Biochemist: This site on the SAP domain-containing protein from Dothideomycetes mixes greasy side chains with amides and arginines along a mostly helical surface. How does a binder cover the former without burying the latter unpartnered?

The target sequence is: MAPTPSTTPSKTTNTTPKVPASSAASPGKEEIKDRLNRQENRTKAVNTNNIARVTNSQLTSADEKLQPLYSLKTNRPLDNFPPTAKNISRLSDIQLDAMLSGLEADRTGSKEQKVERLRMHLGLKPNPP

The starting minibinder, of 63 residues, is: MFLLEAVREAKRKGLSREKIRELGREMFFKQMKIPPSERELQKEKYKDNIDEQIEAILKVIRR

In silico complex, binder last:
Amino acid sequence: MAPTPSTTPSKTTNTTPKVPASSAASPGKEEIKDRLNRQENRTKAVNTNNIARVTNSQLTSADEKLQPLYSLKTNRPLDNFPPTAKNISRLSDIQLDAMLSGLEADRTGSKEQKVERLRMHLGLKPNPP
Amino acid sequence: MFLLEAVREAKRKGLSREKIRELGREMFFKQMKIPPSERELQKEKYKDNIDEQIEAILKVIRR
Repeated sequence: MAPTPSTTPSKTTNTTPKVPASSAASPGKEEIKDRLNRQENRTKAVNTNNIARVTNSQLTSADEKLQPLYSLKTNRPLDNFPPTAKNISRLSDIQLDAMLSGLEADRTGSKEQKVERLRMHLGLKPNPP
Repeated sequence: MFLLEAVREAKRKGLSREKIRELGREMFFKQMKIPPSERELQKEKYKDNIDEQIEAILKVIRR
């Protein structure tokens, strides 16, 4: 005769009260450096684009050379940057989307809406309707 | 709103140069999307650069 002990009642608490500062989740030295570099690249690109926008706002002809804008993501000049305002409408939809993405601008809407959005980022006046 | 447009509008409204600089600094930090916890550190880092940009804009729109 062997009385079998009953199975322990399971007290399944699915709550994980792990709020301790188990600092294994702390970002490493390289992750902190990468965040600072990204912020610095963004800050530099914002600064460069503000200056370029001022120069572009002075242009009086669609044939004058545009100052290029820089990608906020990479701090490098946008690829396939149109050399003049006249060339903006010649950009493909793919080229427009890439440029707007680098400027962190909205990429929705018609091609005409994207062109106008890019003109605004360049410092150009809006096209009359 | 871009820094250029903010400064142009403030000039048109006849705001003082000091008010224009104040608005331009606010716009610059808004454009940079700096987290609130880092803003005070970045303000000191960039204050002279921002003022130079505002002065360049004021020179341009004088015409």

Structural biologist: That is the chemical problem. The structures and binding effects here are all model predictions, and experiments might show otherwise. At the start, the binder's F2 lies against the target's R53, M120 and H121, its Q31 and Q53 hydrogen-bond to target asparagines, and its V60 rests on the target's V54 and Q58. Each mutant is compared with the parent, the best design so far.

Biochemist: What does I34Q+Y46Q do to the binder?

Structural biologist: It ranks about the same, so the parent stays. Loop residue 34 only grazes the target's Q39 either way. In helix 3, glutamine keeps tyrosine's packing on the target's T43 and adds a hydrogen bond to N47, with no net benefit for the pair.

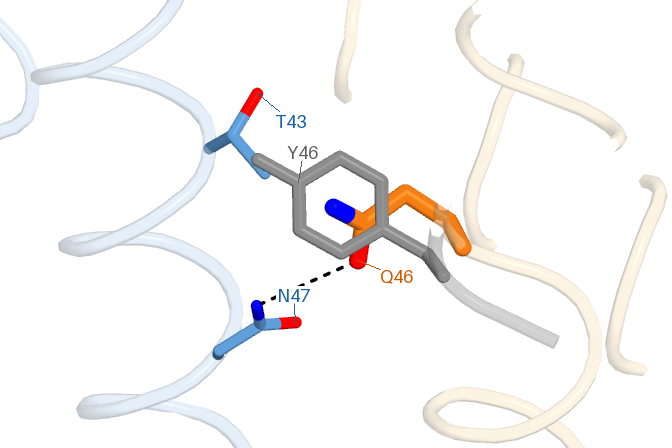
Y46Q beside the target's T43 and N47, with the old side chain gray, the new one orange and target residues blue. In every panel, a dashed line is a polar contact in that particular model; some don't hold up in repeat predictions, and the text doesn't count them.

Biochemist: And F2Q+K33Y, both in loops?

Structural biologist: Predicted affinity decreases, and the mutant has no reliable pose. It gives up the ring lying on the target's R53, M120 and H121, and the lysine that forms a salt bridge with the target's E104. Either loss could be responsible.

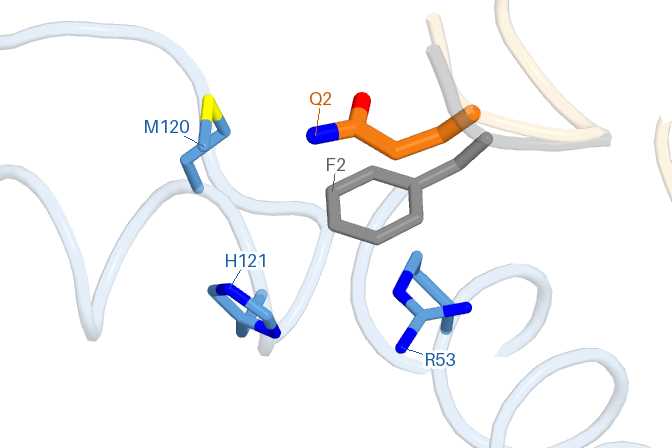
F2Q, overlaid on the earlier pose, with the target's R53, M120 and H121.

Biochemist: How about F2M+Q31D?

Structural biologist: The ranking hardly moves, and the parent stands. Methionine covers the same patch as phenylalanine, suggesting that a long hydrophobic chain can replace the ring. In helix 2, aspartate trades glutamine's contacts with the target's V46 and N50 for a backbone hydrogen bond with R42.

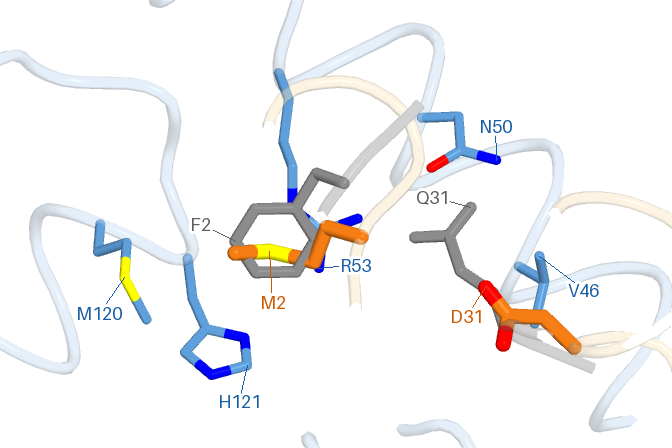
F2M+Q31D with the target's V46, N50, R53, M120 and H121.

Biochemist: What about L3Q, in helix 1?

Structural biologist: It ranks better and becomes the parent. Leucine packs on the target's N50, whereas glutamine only brushes it. Meanwhile the binder's N49 gains packing on the target's N47, and its Q53 on N50. Perhaps removing a greasy group beside an amide lets helix 3 settle closer.

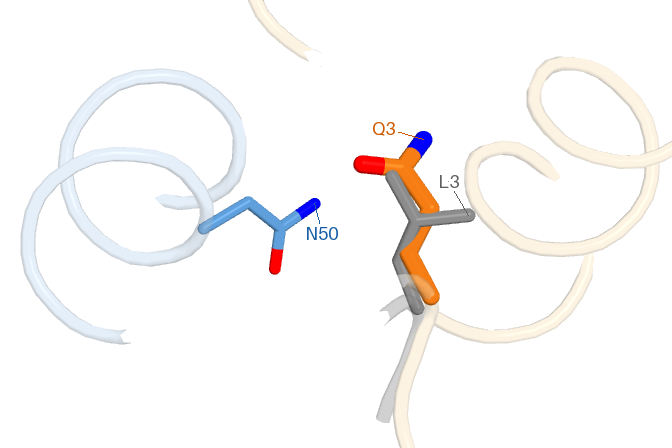
L3Q beside the target's N50.

Biochemist: What happens with F2V+F28L?

Structural biologist: That is expected to hurt badly, and the binder cannot be placed with confidence. The ring on the target's R53, M120 and H121 goes, as does the helix 2 ring on its V46 and N47. The smaller replacements probably cover too little, though I can't apportion the damage.

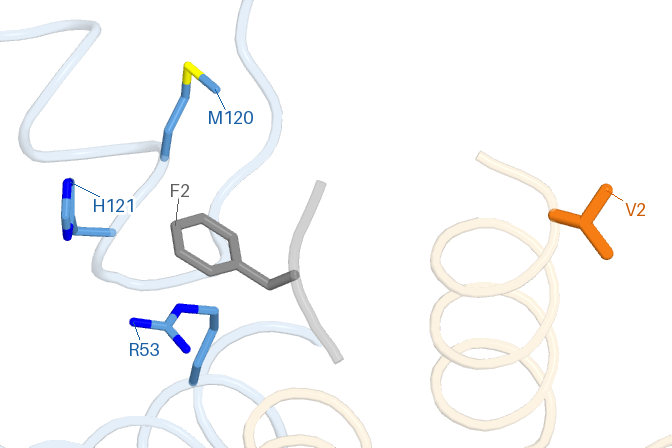
F2V, superposed on the earlier pose, with the target's R53, M120 and H121.

Biochemist: And F28Y?

Structural biologist: Predicted affinity increases, so it is carried forward. Tyrosine keeps the packing on the target's V46 and now hydrogen-bonds to N47. A ring with a polar tip plausibly suits a spot where valine adjoins asparagine.

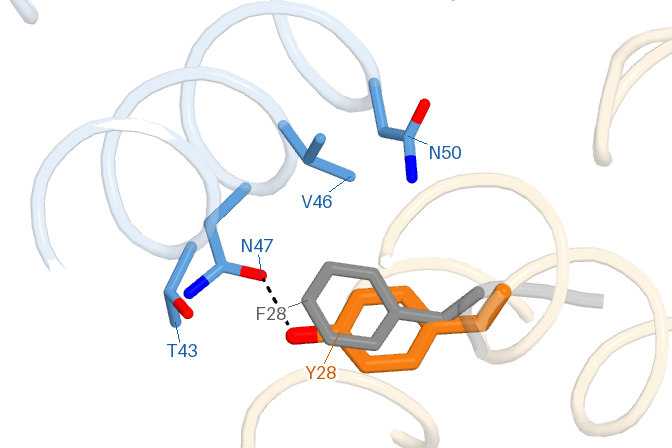
F28Y with the target's T43, V46, N47 and N50.

Biochemist: How does I57L, in helix 3, fare?

Structural biologist: It ranks far worse. In this parent, isoleucine makes only glancing contact with the target's V54. Leucine packs against it, but the binder's Q53 loses its packing on the target's I51. The different branching may nudge the helix out of place.

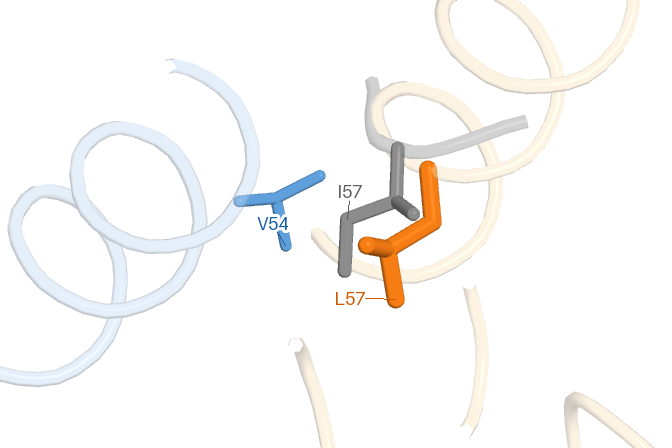
I57L near the target's V54, with the old binder overlaid on the new pose.

Biochemist: Y28L+E52S?

Structural biologist: Predicted affinity falls steeply, with no dependable pose. Leucine lacks the ring and hydroxyl that engage the target's V46 and N47, while E52, in helix 3, only skims the target's I51 in the parent. I suspect position 28, but the pair doesn't isolate it.

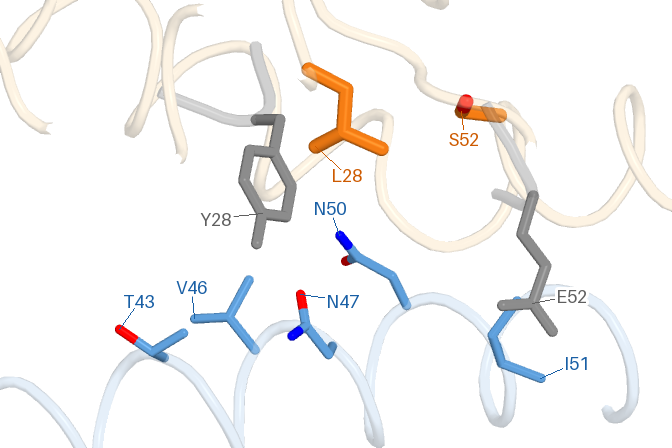
Y28L+E52S, laid over the earlier pose, with the target's T43, V46, N47, N50 and I51.

Biochemist: What does F2S do alone?

Structural biologist: It is expected to hurt a great deal, and the pose becomes uncertain. Serine is presumably too small and polar to cover the target's R53, M120 and H121. Here the loss belongs to position 2 alone.

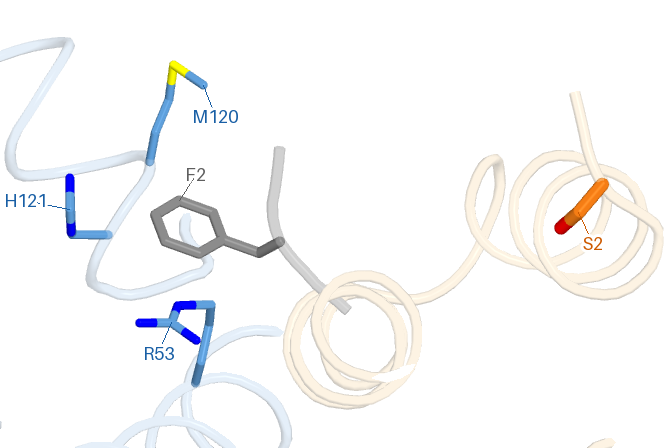
F2S, placed on the earlier pose, with the target's R53, M120 and H121.

Biochemist: And R8N+Y28M?

Structural biologist: This mutant ranks much worse, again without a trustworthy pose. R8, in helix 1, has just a light touch on the target's S57, so losing tyrosine's hold on V46 and N47 is the likelier cause, though that is an inference.

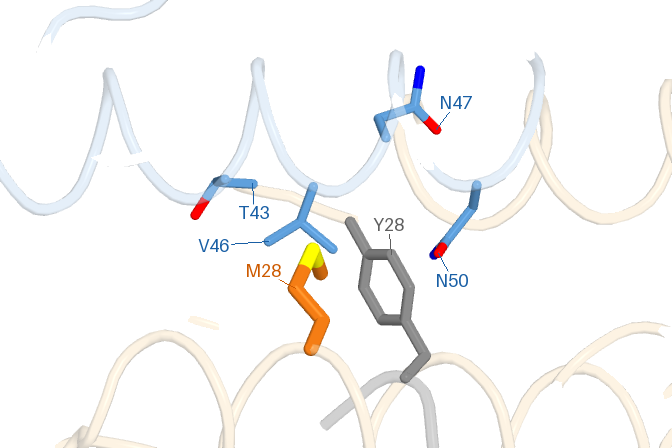
Y28M with the target's T43, V46, N47 and N50.

Biochemist: What about E5D+I54V, in binder helices 1 and 3?

Structural biologist: The pair is expected to help, and both substitutions join the parent. Each shortens a side chain, and neither position has a lasting target contact before or after. The binder's Q31 gains a backbone hydrogen bond with the target's R42, but the contacts don't reveal which substitution matters.

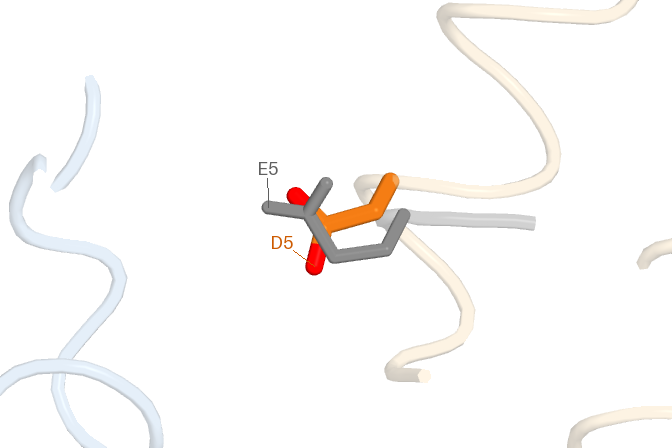
E5D, with no target residue near enough to draw.

Biochemist: K45L, in helix 3?

Structural biologist: Predicted affinity drops sharply, and no convincing pose emerges. The lysine has no persistent target contact, so the contacts don't explain this.

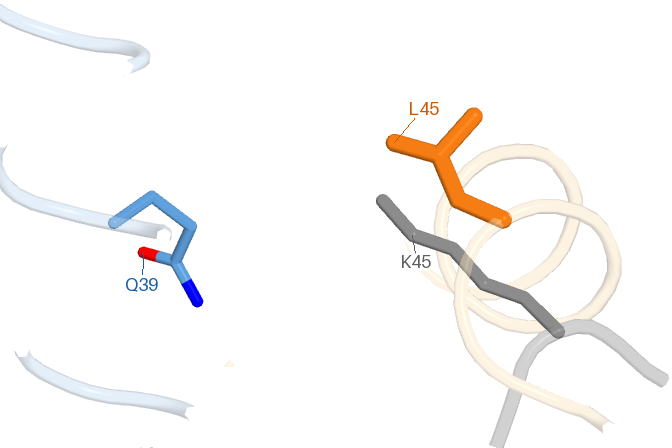
K45L and the target's Q39.

Biochemist: How does K11R+G24V compare?

Structural biologist: It ranks better and is the new parent. Neither position, in helices 1 and 2, steadily touches the target before or after, yet the interface shifts. The binder's Q3 now packs on and hydrogen-bonds to the target's N50, and Y28 moves its hydrogen bond from N47 to the backbone of T43. The binder's L4 leaves the target's R53, and its M32 leaves V46. Replacing glycine might firm up helix 2, but neither substitution can be credited alone.

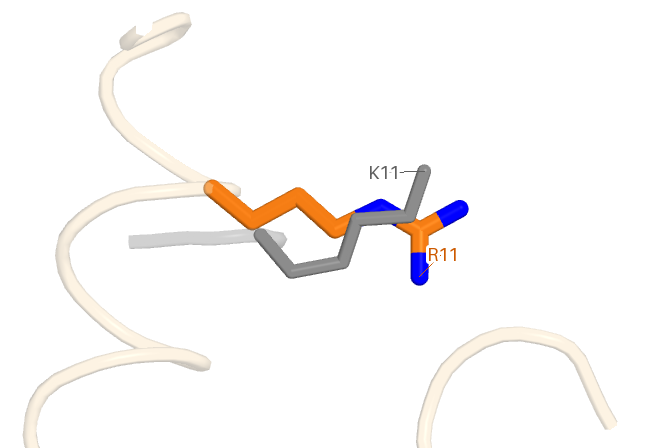
K11R, with no target residue close enough to show.

Biochemist: And L41A?

Structural biologist: Predicted affinity is essentially unchanged, and the parent keeps leucine. Neither side chain at this helix 3 position makes a regular target contact.

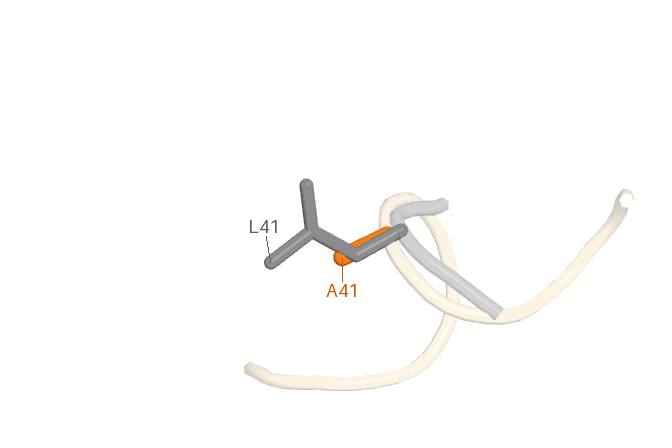
L41A, with no target residue within drawing range.

Biochemist: What does M32D do in helix 2?

Structural biologist: It ranks far worse. Methionine packs on the target's T43 and has a backbone hydrogen bond with Q39. Aspartate still packs on T43, hydrogen-bonds to both and forms a salt bridge with R42, but the binder's F2 loses the target's M120 and H121. The new polar contacts may pull the binder off that patch, and a carboxylate is costly to strip of water.

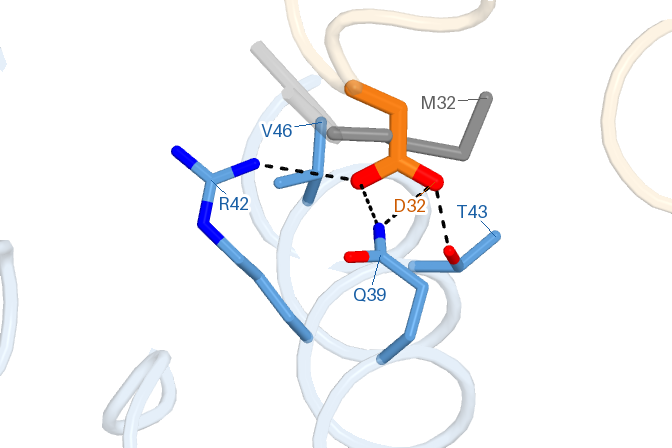
M32D with the target's Q39, R42, T43 and V46.

Biochemist: What about Y28R?

Structural biologist: Expect it to hurt severely, with the pose left in doubt. Tyrosine packs on the target's V46 and N47 while bonding to the backbone of T43. Arginine can donate hydrogen bonds too, but a flexible, charged chain seems a poor replacement for the ring.

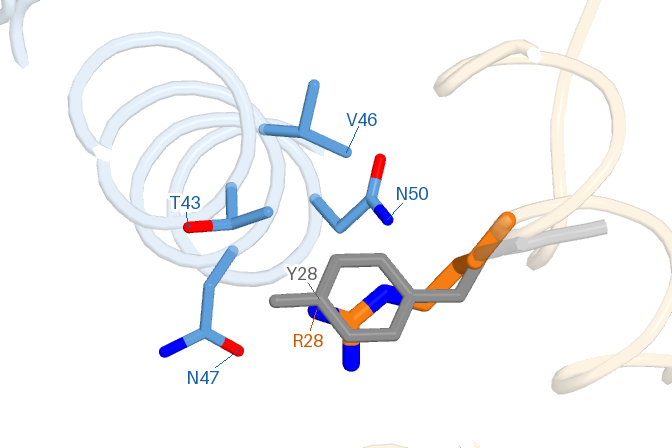
Y28R, overlaid on the earlier pose, with the target's T43, V46, N47 and N50.

Biochemist: And K33N?

Structural biologist: It ranks level with the parent, which stays. Lysine bridges to the target's E104 but also lies against the like-charged R42. Asparagine loses the bridge and scarcely meets R42, so the lost attraction and relieved repulsion may cancel.

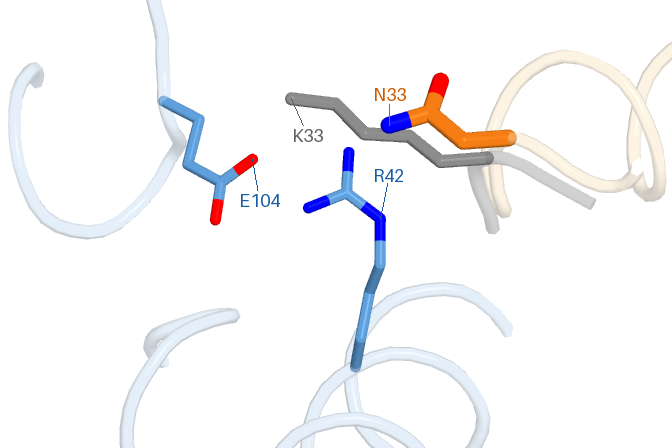
K33N with the target's R42 and E104.

Biochemist: Which design comes out best overall?

Structural biologist: The one carrying L3Q+E5D+K11R+G24V+F28Y+I54V. It ranks far better than the start, and its predicted interface is confident.

Its sequence is: MFQLDAVREARRKGLSREKIRELVREMYFKQMKIPPSERELQKEKYKDNIDEQVEAILKVIRR

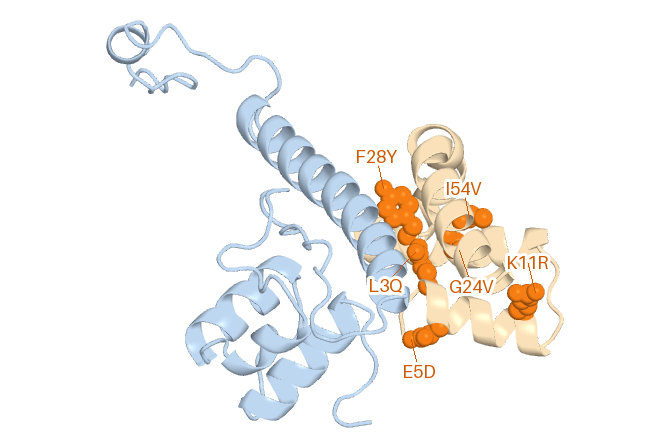
The final complex, with the target pale blue, the binder pale orange and side chains that differ from the start as orange spheres.

Biochemist: So what does this target want from a binder?

Structural biologist: The predictions favor a large hydrophobic residue at binder position 2, phenylalanine or perhaps methionine, over the target's R53, M120 and H121. At 28 they favor an aromatic ring on the target's V46 and N47, preferably tyrosine with its hydrogen bond. The target's N47 and N50 are met by polar partners, the binder's Q3, Q31, N49, E52 and Q53. The binder's M32 and Y46 cover the target's T43, while its A56 and V60 cover the target's V54. Binder position 33 appears not to need its salt bridge.

They disfavor small or polar residues at 2, non-aromatic ones at 28, aspartate at 32, and leucine at 45 or 57. Positions off the interface can matter too, and added contacts are no guarantee of higher predicted affinity, especially when existing packing is lost elsewhere.